The target is the YjbR protein from Algoriphagus, with this sequence: MATLELFRSICMILPRVEEVKHFEIISFRVKKRVFATIDPKQDKASLKFSLEDQTTFGLIDKSMIYPVPNKWGKEGWTTVELKKVNIDLLKELLSTAYQTVITSEQG

The starting minibinder has this sequence: MSDSMLKALLKAFSAVRAVWRRRRETGKRVVVTPRIENVDLSPKEAAEVVKIAAEAAKGMKLEVLGFGGGTLTLRFTWEPPQ

In silico complex, binder last:
């Protein structure tokens, strides 16, 4: 699957990233904290941002980048529509989520 | 949104994050001046980029230093409260 392979390749370039699979959901973590998950069947990913970055990236396109619609969204978890996102944006989003987690005391 | 607009926005967002980081680290005046090169922006597209960047940059000053020749140059300034 081309989308998953691209997503994985971007994540695995980042230092000390681990891939974990639970059923159909694939998670990427660093220091045992997840910064991104992907559901390949739905072409959606969830990325962990600061609330400021969540808002800022949403300014690009709220239909493409928006908070997860539950309590996790209020903690910075953000949906990215993979069918809409170009590769350069996806790289920036994943790098930012990674940085959010490695500079945070909780994930 | 054109590829040039997206490129410009991502560079502007990176500058805003740099201001937030340096403000947090130093507490002193921060100036970041991104020179966004190789972007083919119409005046309307540049205005939209600046508008969105200004929304991201609440709490700091945004100035447009230059626009033309495939380049958009911005300046973000944060001043500590006095």
């Amino acid at each position: 699957m081309a989308t998953l392979e691209l997503f994985r390749s971007i994540c695995m370039i980042l230092p000390r990233v681990e891939e974990v699979k639970h059923f159909e959901i694939i998670s990427f973590r660093v220091k045992k904290r997840v910064f991104a998950t992907i559901d390949p069947k739905q072409d959606k990913a969830s990325l962990k941002f600061s609330l400021e970055d969540q808002t800022t990236f949403g300014l690009i396109d709220k239909s493409m980048i928006y908070p997860v619609p539950n309590k996790w969204g209020k903690e910075g978890w953000t949906t990215v529509e993979l069918k809409k996102v170009n590769i350069d944006l996806l790289k920036e989003l994943l790098s930012t989520a990674y940085q959010t987690v490695i500079t945070s005391e909780q994930g | 949104m054109s590829d040039s607009m997206l490129k410009a926005l991502l560079k502007a967002f990176s500058a805003v994050r740099a201001v937030w980081r340096r403000r947090r680290e130093t507490g002193k005046r921060v100036v970041v001046t991104p020179r966004i090169e190789n972007v083919d922006l119409s005046p309307k597209e540049a205005a939209e980029v600046v508008k969105i960047a200004a929304e991201a940059a609440k709490g700091m000053k945004l100035e447009v230093l230059g626009f033309g020749g495939g380049t958009l140059t911005l300046r973000f300034t944060w001043e500590p409260p006095q």

Every structure and binding outcome here is a computed prediction, not a measurement.

How would you categorise E55→K in the binder: affinity-enhancing, affinity-reducing or affinity-neutral?

Result: Affinity-neutral, by prediction. Glutamate and lysine both just graze the target's L59 from the binder's second helix, so reversing the charge probably disturbs little. The starting design remains the reference, the best so far, on which each variant is built.

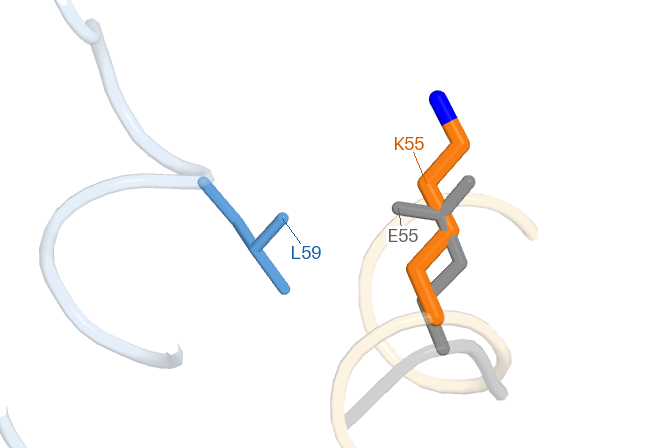
E55→K beside the target's L59, with the old side chain gray, the new one orange and target residues blue. Here and below, any dashes link polar atoms that lie close in one sampled model; some don't hold up in repeat predictions, and the text doesn't count them.

Would the D3→E, F13→Q variant hurt the binder's grip?

Result: Yes, predicted binding is far weaker. The binder's D3 only brushes the target's N86, but F13, on the first helix, rests against the target's T56, F57 and I60. Losing that ring from a largely hydrophobic patch is the likelier cause, though the variant has no reliable docked position to inspect.

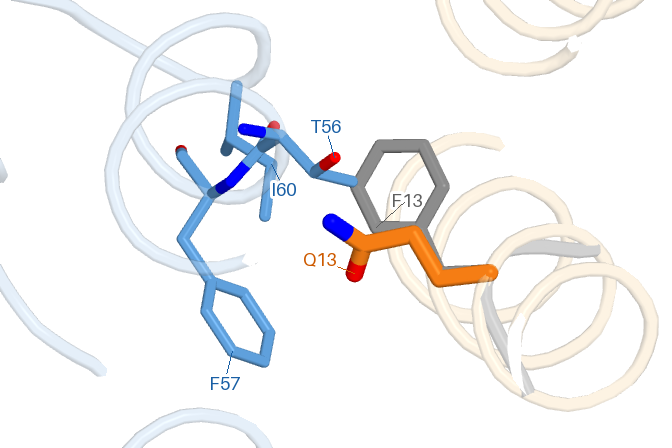
F13→Q overlaid on the reference pose, with the target's T56, F57 and I60.

Would the binder bind better or worse after F13→M alone?

Result: Much worse, the model predicts, and it cannot place the binder with confidence. Methionine is hydrophobic too, so greasiness alone seems insufficient for this patch.

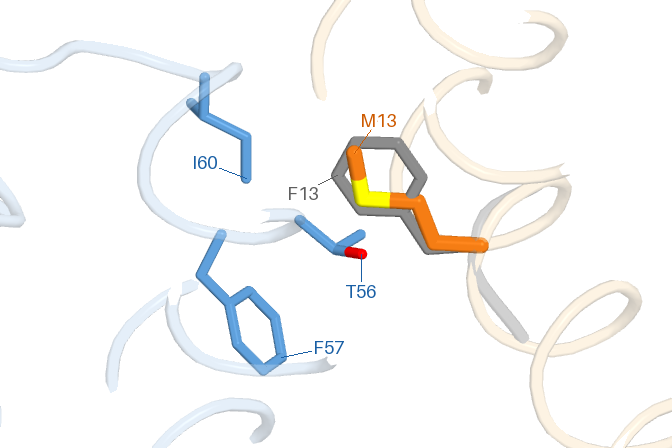
F13→M with the target's T56, F57 and I60.

Does pairing L10→F with R17→Y favour binding or disfavour it?

Result: It strongly disfavours modelled binding. In the reference, the binder's L10 sits against the target's L89 and E92, while R17 lightly touches the target's D53, F57 and T96. Aromatic rings may crowd these sites, but the pose is too uncertain to tell.

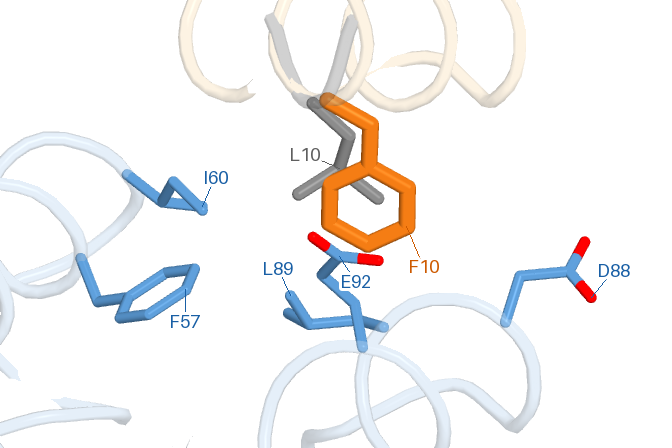
L10→F overlaid on the reference pose, near the target's F57, L89 and E92.

Judge the L10→D, F13→G, E55→L, A56→F variant: does binding drop?

Result: Yes, predicted binding drops steeply, leaving no dependable pose. Aspartate puts a negative charge near the target's E92, and glycine removes the binder's F13 ring. Phenylalanine also adds bulk where the binder's A56 skims the target's T56 and L59. Any of these could contribute.

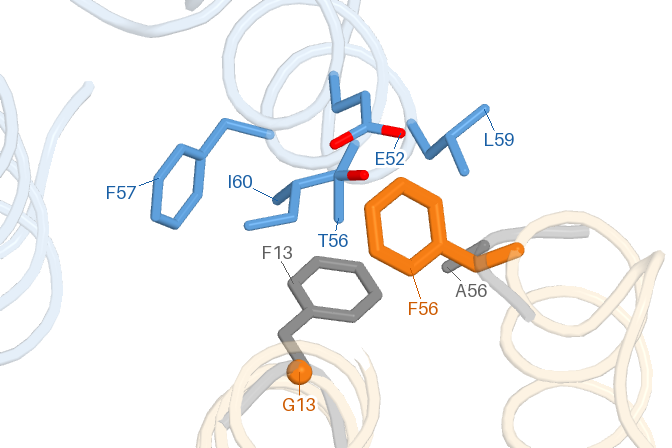
A56→F and F13→G overlaid on the reference pose, near the target's T56, F57, L59 and I60.

Are L10→M, F13→N and I52→V together affinity-enhancing, affinity-reducing or affinity-neutral?

Result: Affinity-enhancing, in the model. The binder's N13 keeps the ring's neighbours and adds a hydrogen bond to the backbone of the target's T56, which may make up for its smaller size. M10 lies against the target's D88 and L89, and V52 still meets the target's L59. The binder's R17 settles against the target's T56 and F57, while L6 leaves the target's I60 and L89. No single change can be credited, and all three enter the reference.

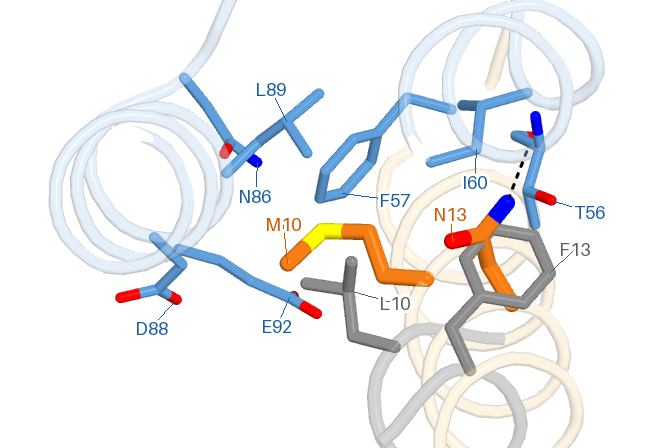
F13→N and L10→M with the target's T56, F57, I60, D88 and L89.

Would L6→E, M10→F and A56→R loosen the binder's hold?

Result: Yes, a much looser hold is predicted, with no trustworthy pose. The binder's L6 had been touching the target's N86, and glutamate there might be repelled by the target's nearby D88. The ring at binder position 10 and the long arginine at 56 may also fit poorly.

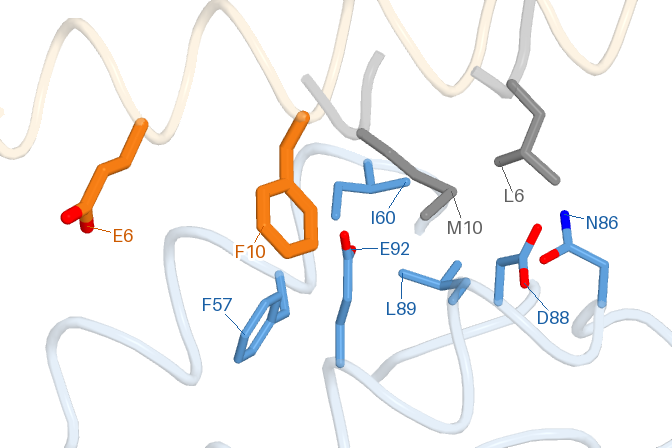
M10→F and L6→E near the target's N86, D88 and L89.

Is binding better or worse after L6→P, M10→F and R23→K?

Result: Far worse, by prediction, and the docking is unresolved. Proline can disrupt the binder's first helix, and lysine may not reproduce R23's salt bridge to the target's E52. Phenylalanine at binder position 10 again accompanies a loss, though never alone.

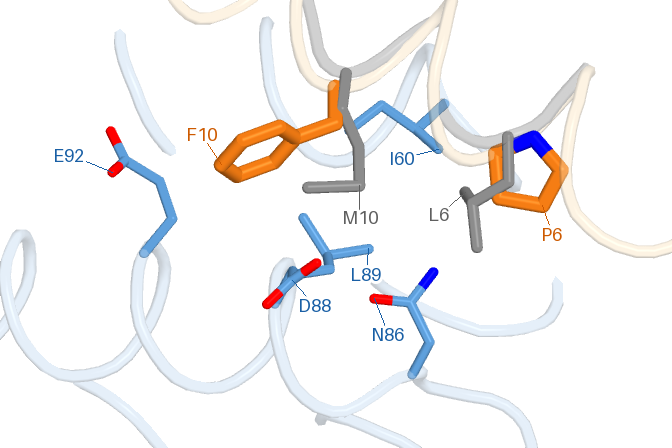
M10→F and L6→P near the target's N86, D88 and L89.

Do L6→Y, N13→D, R17→A and R24→Y favour binding or disfavour it?

Result: They heavily disfavour computed binding, and no convincing pose emerges. The reference has salt bridges from the binder's R17 to the target's E92 and from R24 to the target's E52. Removing those arginines while adding an aspartate plausibly suits this acidic surface badly.

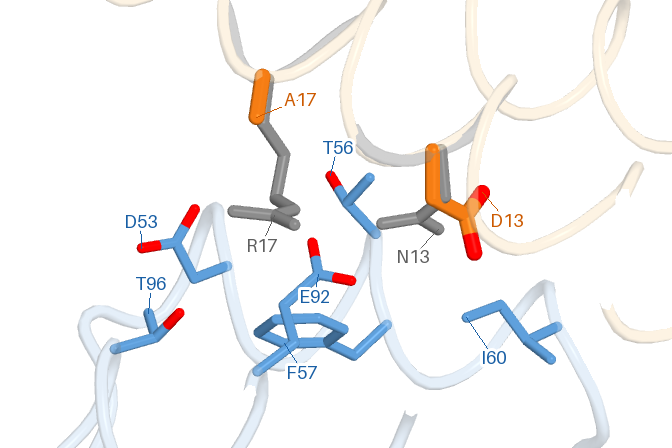
R17→A and N13→D overlaid on the reference pose, near the target's D53, T56, F57 and E92.

Judge S14→R: does binding to the target drop?

Result: No, predicted binding climbs. Serine on the binder's first helix scarcely reaches the target's E92, whereas the long, positive arginine forms a salt bridge with it. That pairing probably explains the gain from this lone change, and R14 joins the reference.

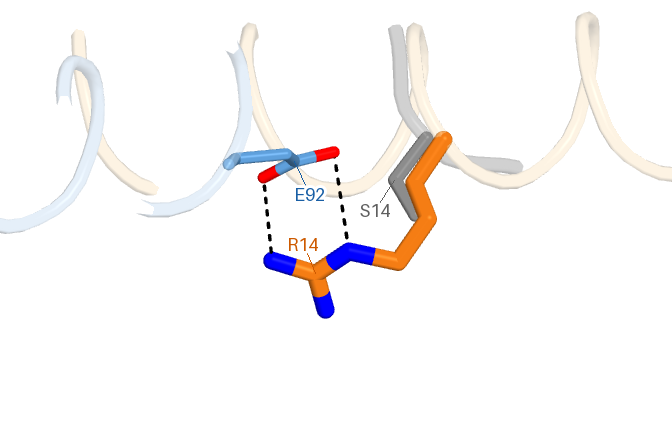
S14→R with the target's E92.

Which label fits L9→M, R24→M and A56→R: affinity-enhancing, affinity-reducing or affinity-neutral?

Result: Sharply affinity-reducing, in the prediction, with the binder's placement in doubt. Its L9 only grazes the target's I60. Likelier culprits are the loss of R24's salt bridge to the target's E52 and an arginine crowded against the target's T56 and L59.

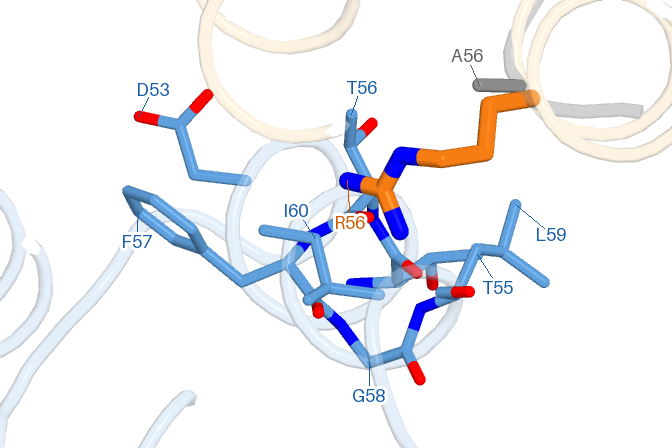
A56→R overlaid on the reference pose, near the target's T56 and L59.

Would M10→L, W20→R and V52→I hurt the binder's grip?

Result: Yes, the expected grip weakens greatly. The binder's L10 and I52 recover their starting contacts, while R20 stays against the target's E52 and hydrogen-bonds to the target's T56. Meanwhile, the binder's N13 loses its backbone hydrogen bond to T56 and its contact with the target's I60. The new bond may come at the expense of a more useful arrangement.

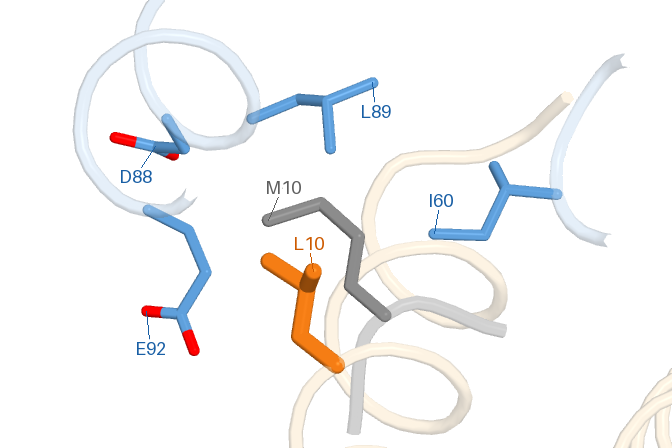
M10→L with the target's D88, L89 and E92.

Would the binder do better or worse with M5→Q, M10→L, N13→F and G68→K?

Result: Better, the model suggests. The binder's F13 returns to the target's T56, F57 and I60, giving up the hydrogen bond. L10 again meets the target's L89 and E92, and L6 regains the target's I60. Leucine at 10 may work better beside phenylalanine than beside asparagine. The binder's Q5 and K68 make no lasting target contact, so their role is unexplained. All four changes carry forward.

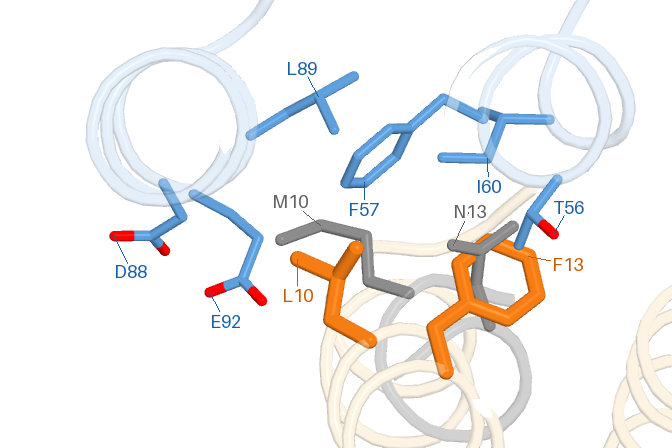
N13→F and M10→L with the target's T56, F57, I60, L89 and E92.

Does the L9→M, R23→N, A56→Q variant favour binding or disfavour it?

Result: It strongly disfavours predicted binding and leaves the pose uncertain. The binder's R23 has no stable target contact in this reference, and L9 and A56 touch only lightly, so the contacts explain little. Still, enlarging the binder's A56 has accompanied a large loss each time, hinting at limited room.

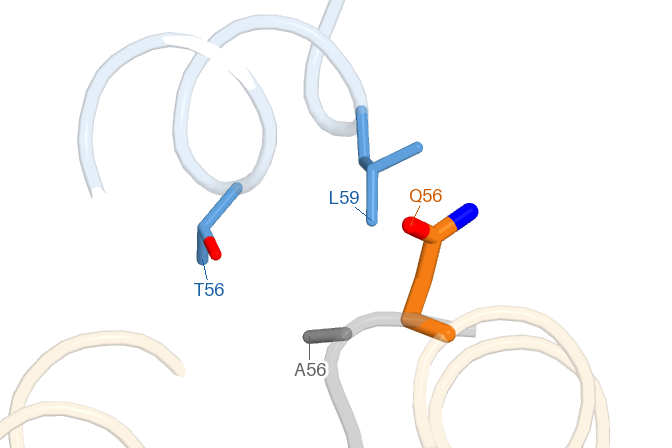
A56→Q overlaid on the reference pose, with the target's T56 and L59.

Judge R14→Y: does binding fall?

Result: Yes, modelled binding falls a long way. The salt bridge to the target's E92 disappears, and tyrosine finds no steady partner on the target. Together with the gain over serine, this suggests that binder position 14 benefits from charge as well as reach.

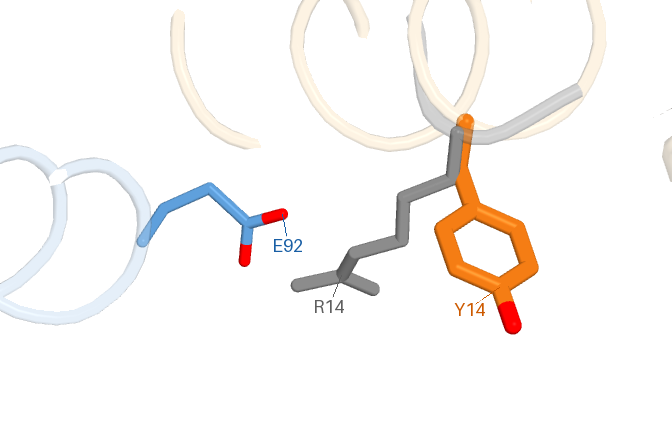
R14→Y with the target's E92.

How would you classify W20→S with V52→I: affinity-enhancing, affinity-reducing or affinity-neutral?

Result: Affinity-enhancing, as computed. The binder's bulky W20 leans on the target's E52, whereas serine hydrogen-bonds to it, and a small hydroxyl may suit that carboxylate better. The binder's I52 keeps contact with the target's L59, and M1 gains the target's I60. The two changes cannot be separated, and both enter the reference.

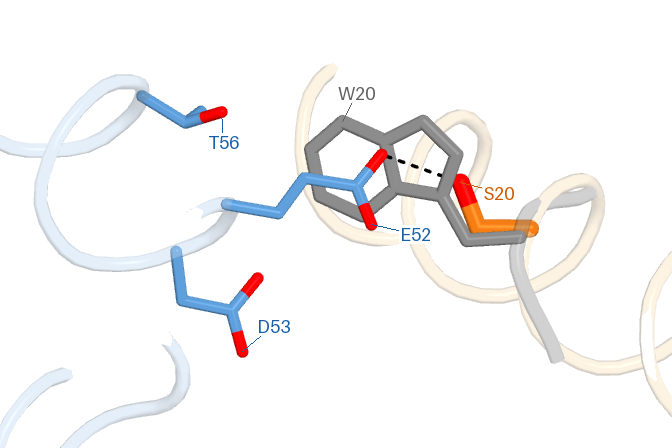
W20→S with the target's E52, D53 and T56.

Would D3→L and L10→W weaken the binder's hold?

Result: Yes, predicted binding weakens greatly. The binder's L3 only skims the target's N86 and D88. W10 spreads across the target's F57, L89, E92 and L93 and hydrogen-bonds to E92, while R17 gains a salt bridge to the target's D53. However, the binder's R14 loses its bridge to E92, and M1 leaves the target's I60. Tryptophan may displace a pairing worth more than its added packing.

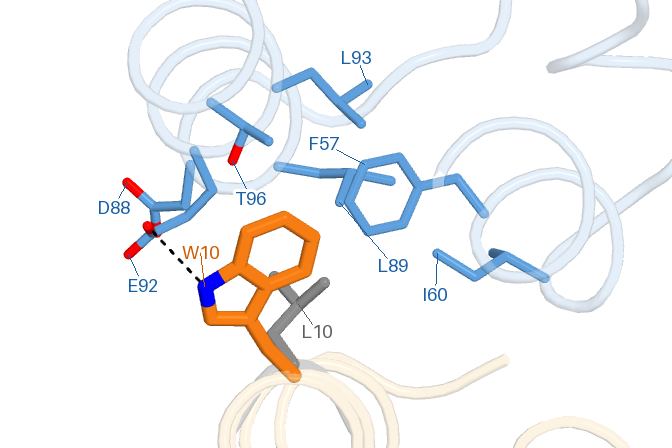
L10→W with the target's F57, L89, E92 and L93.

The best design overall is the W20→S, V52→I variant, predicted to bind far better than the start, with a confidently modelled interface. Its net changes are M5→Q, S14→R, W20→S and G68→K.

Its sequence is: MSDSQLKALLKAFRAVRAVSRRRRETGKRVVVTPRIENVDLSPKEAAEVVKIAAEAAKGMKLEVLGFKGGTLTLRFTWEPPQ

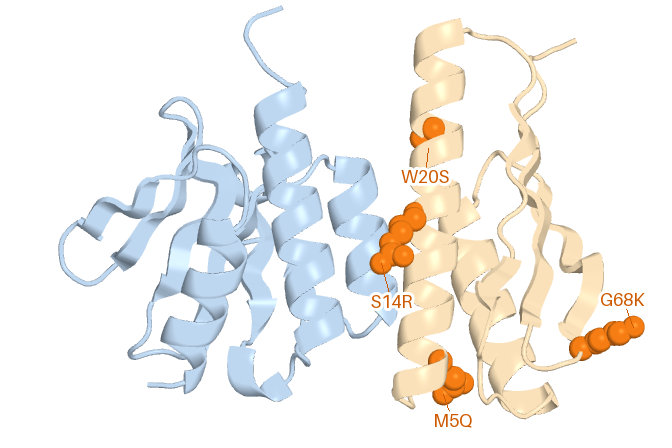
The final complex, with the target pale blue, the binder pale orange and side chains that differ from the start as orange spheres.

Against this target, the predictions favour a helix with a hydrophobic centre and polar partners for the surrounding glutamates. The binder's F13 covers the target's T56, F57 and I60, with asparagine a workable alternative in one combination. Leucine at binder position 10 meets the target's L89, M1 and L6 meet its I60, and the binder's I52 meets its L59.

For the target's E92, the predictions favour arginines at binder positions 14 and 17, with the clearest evidence at 14. For the target's E52, they favour the binder's small, hydrogen-bonding S20 and positive R24.

They disfavour methionine at binder position 13 and tyrosine at 14. Less certainly, since these came alongside other changes, they argue against aromatic rings at 10, acidic residues at 6, 10 or 13, larger side chains at 56, and removing the arginines at 17 or 24.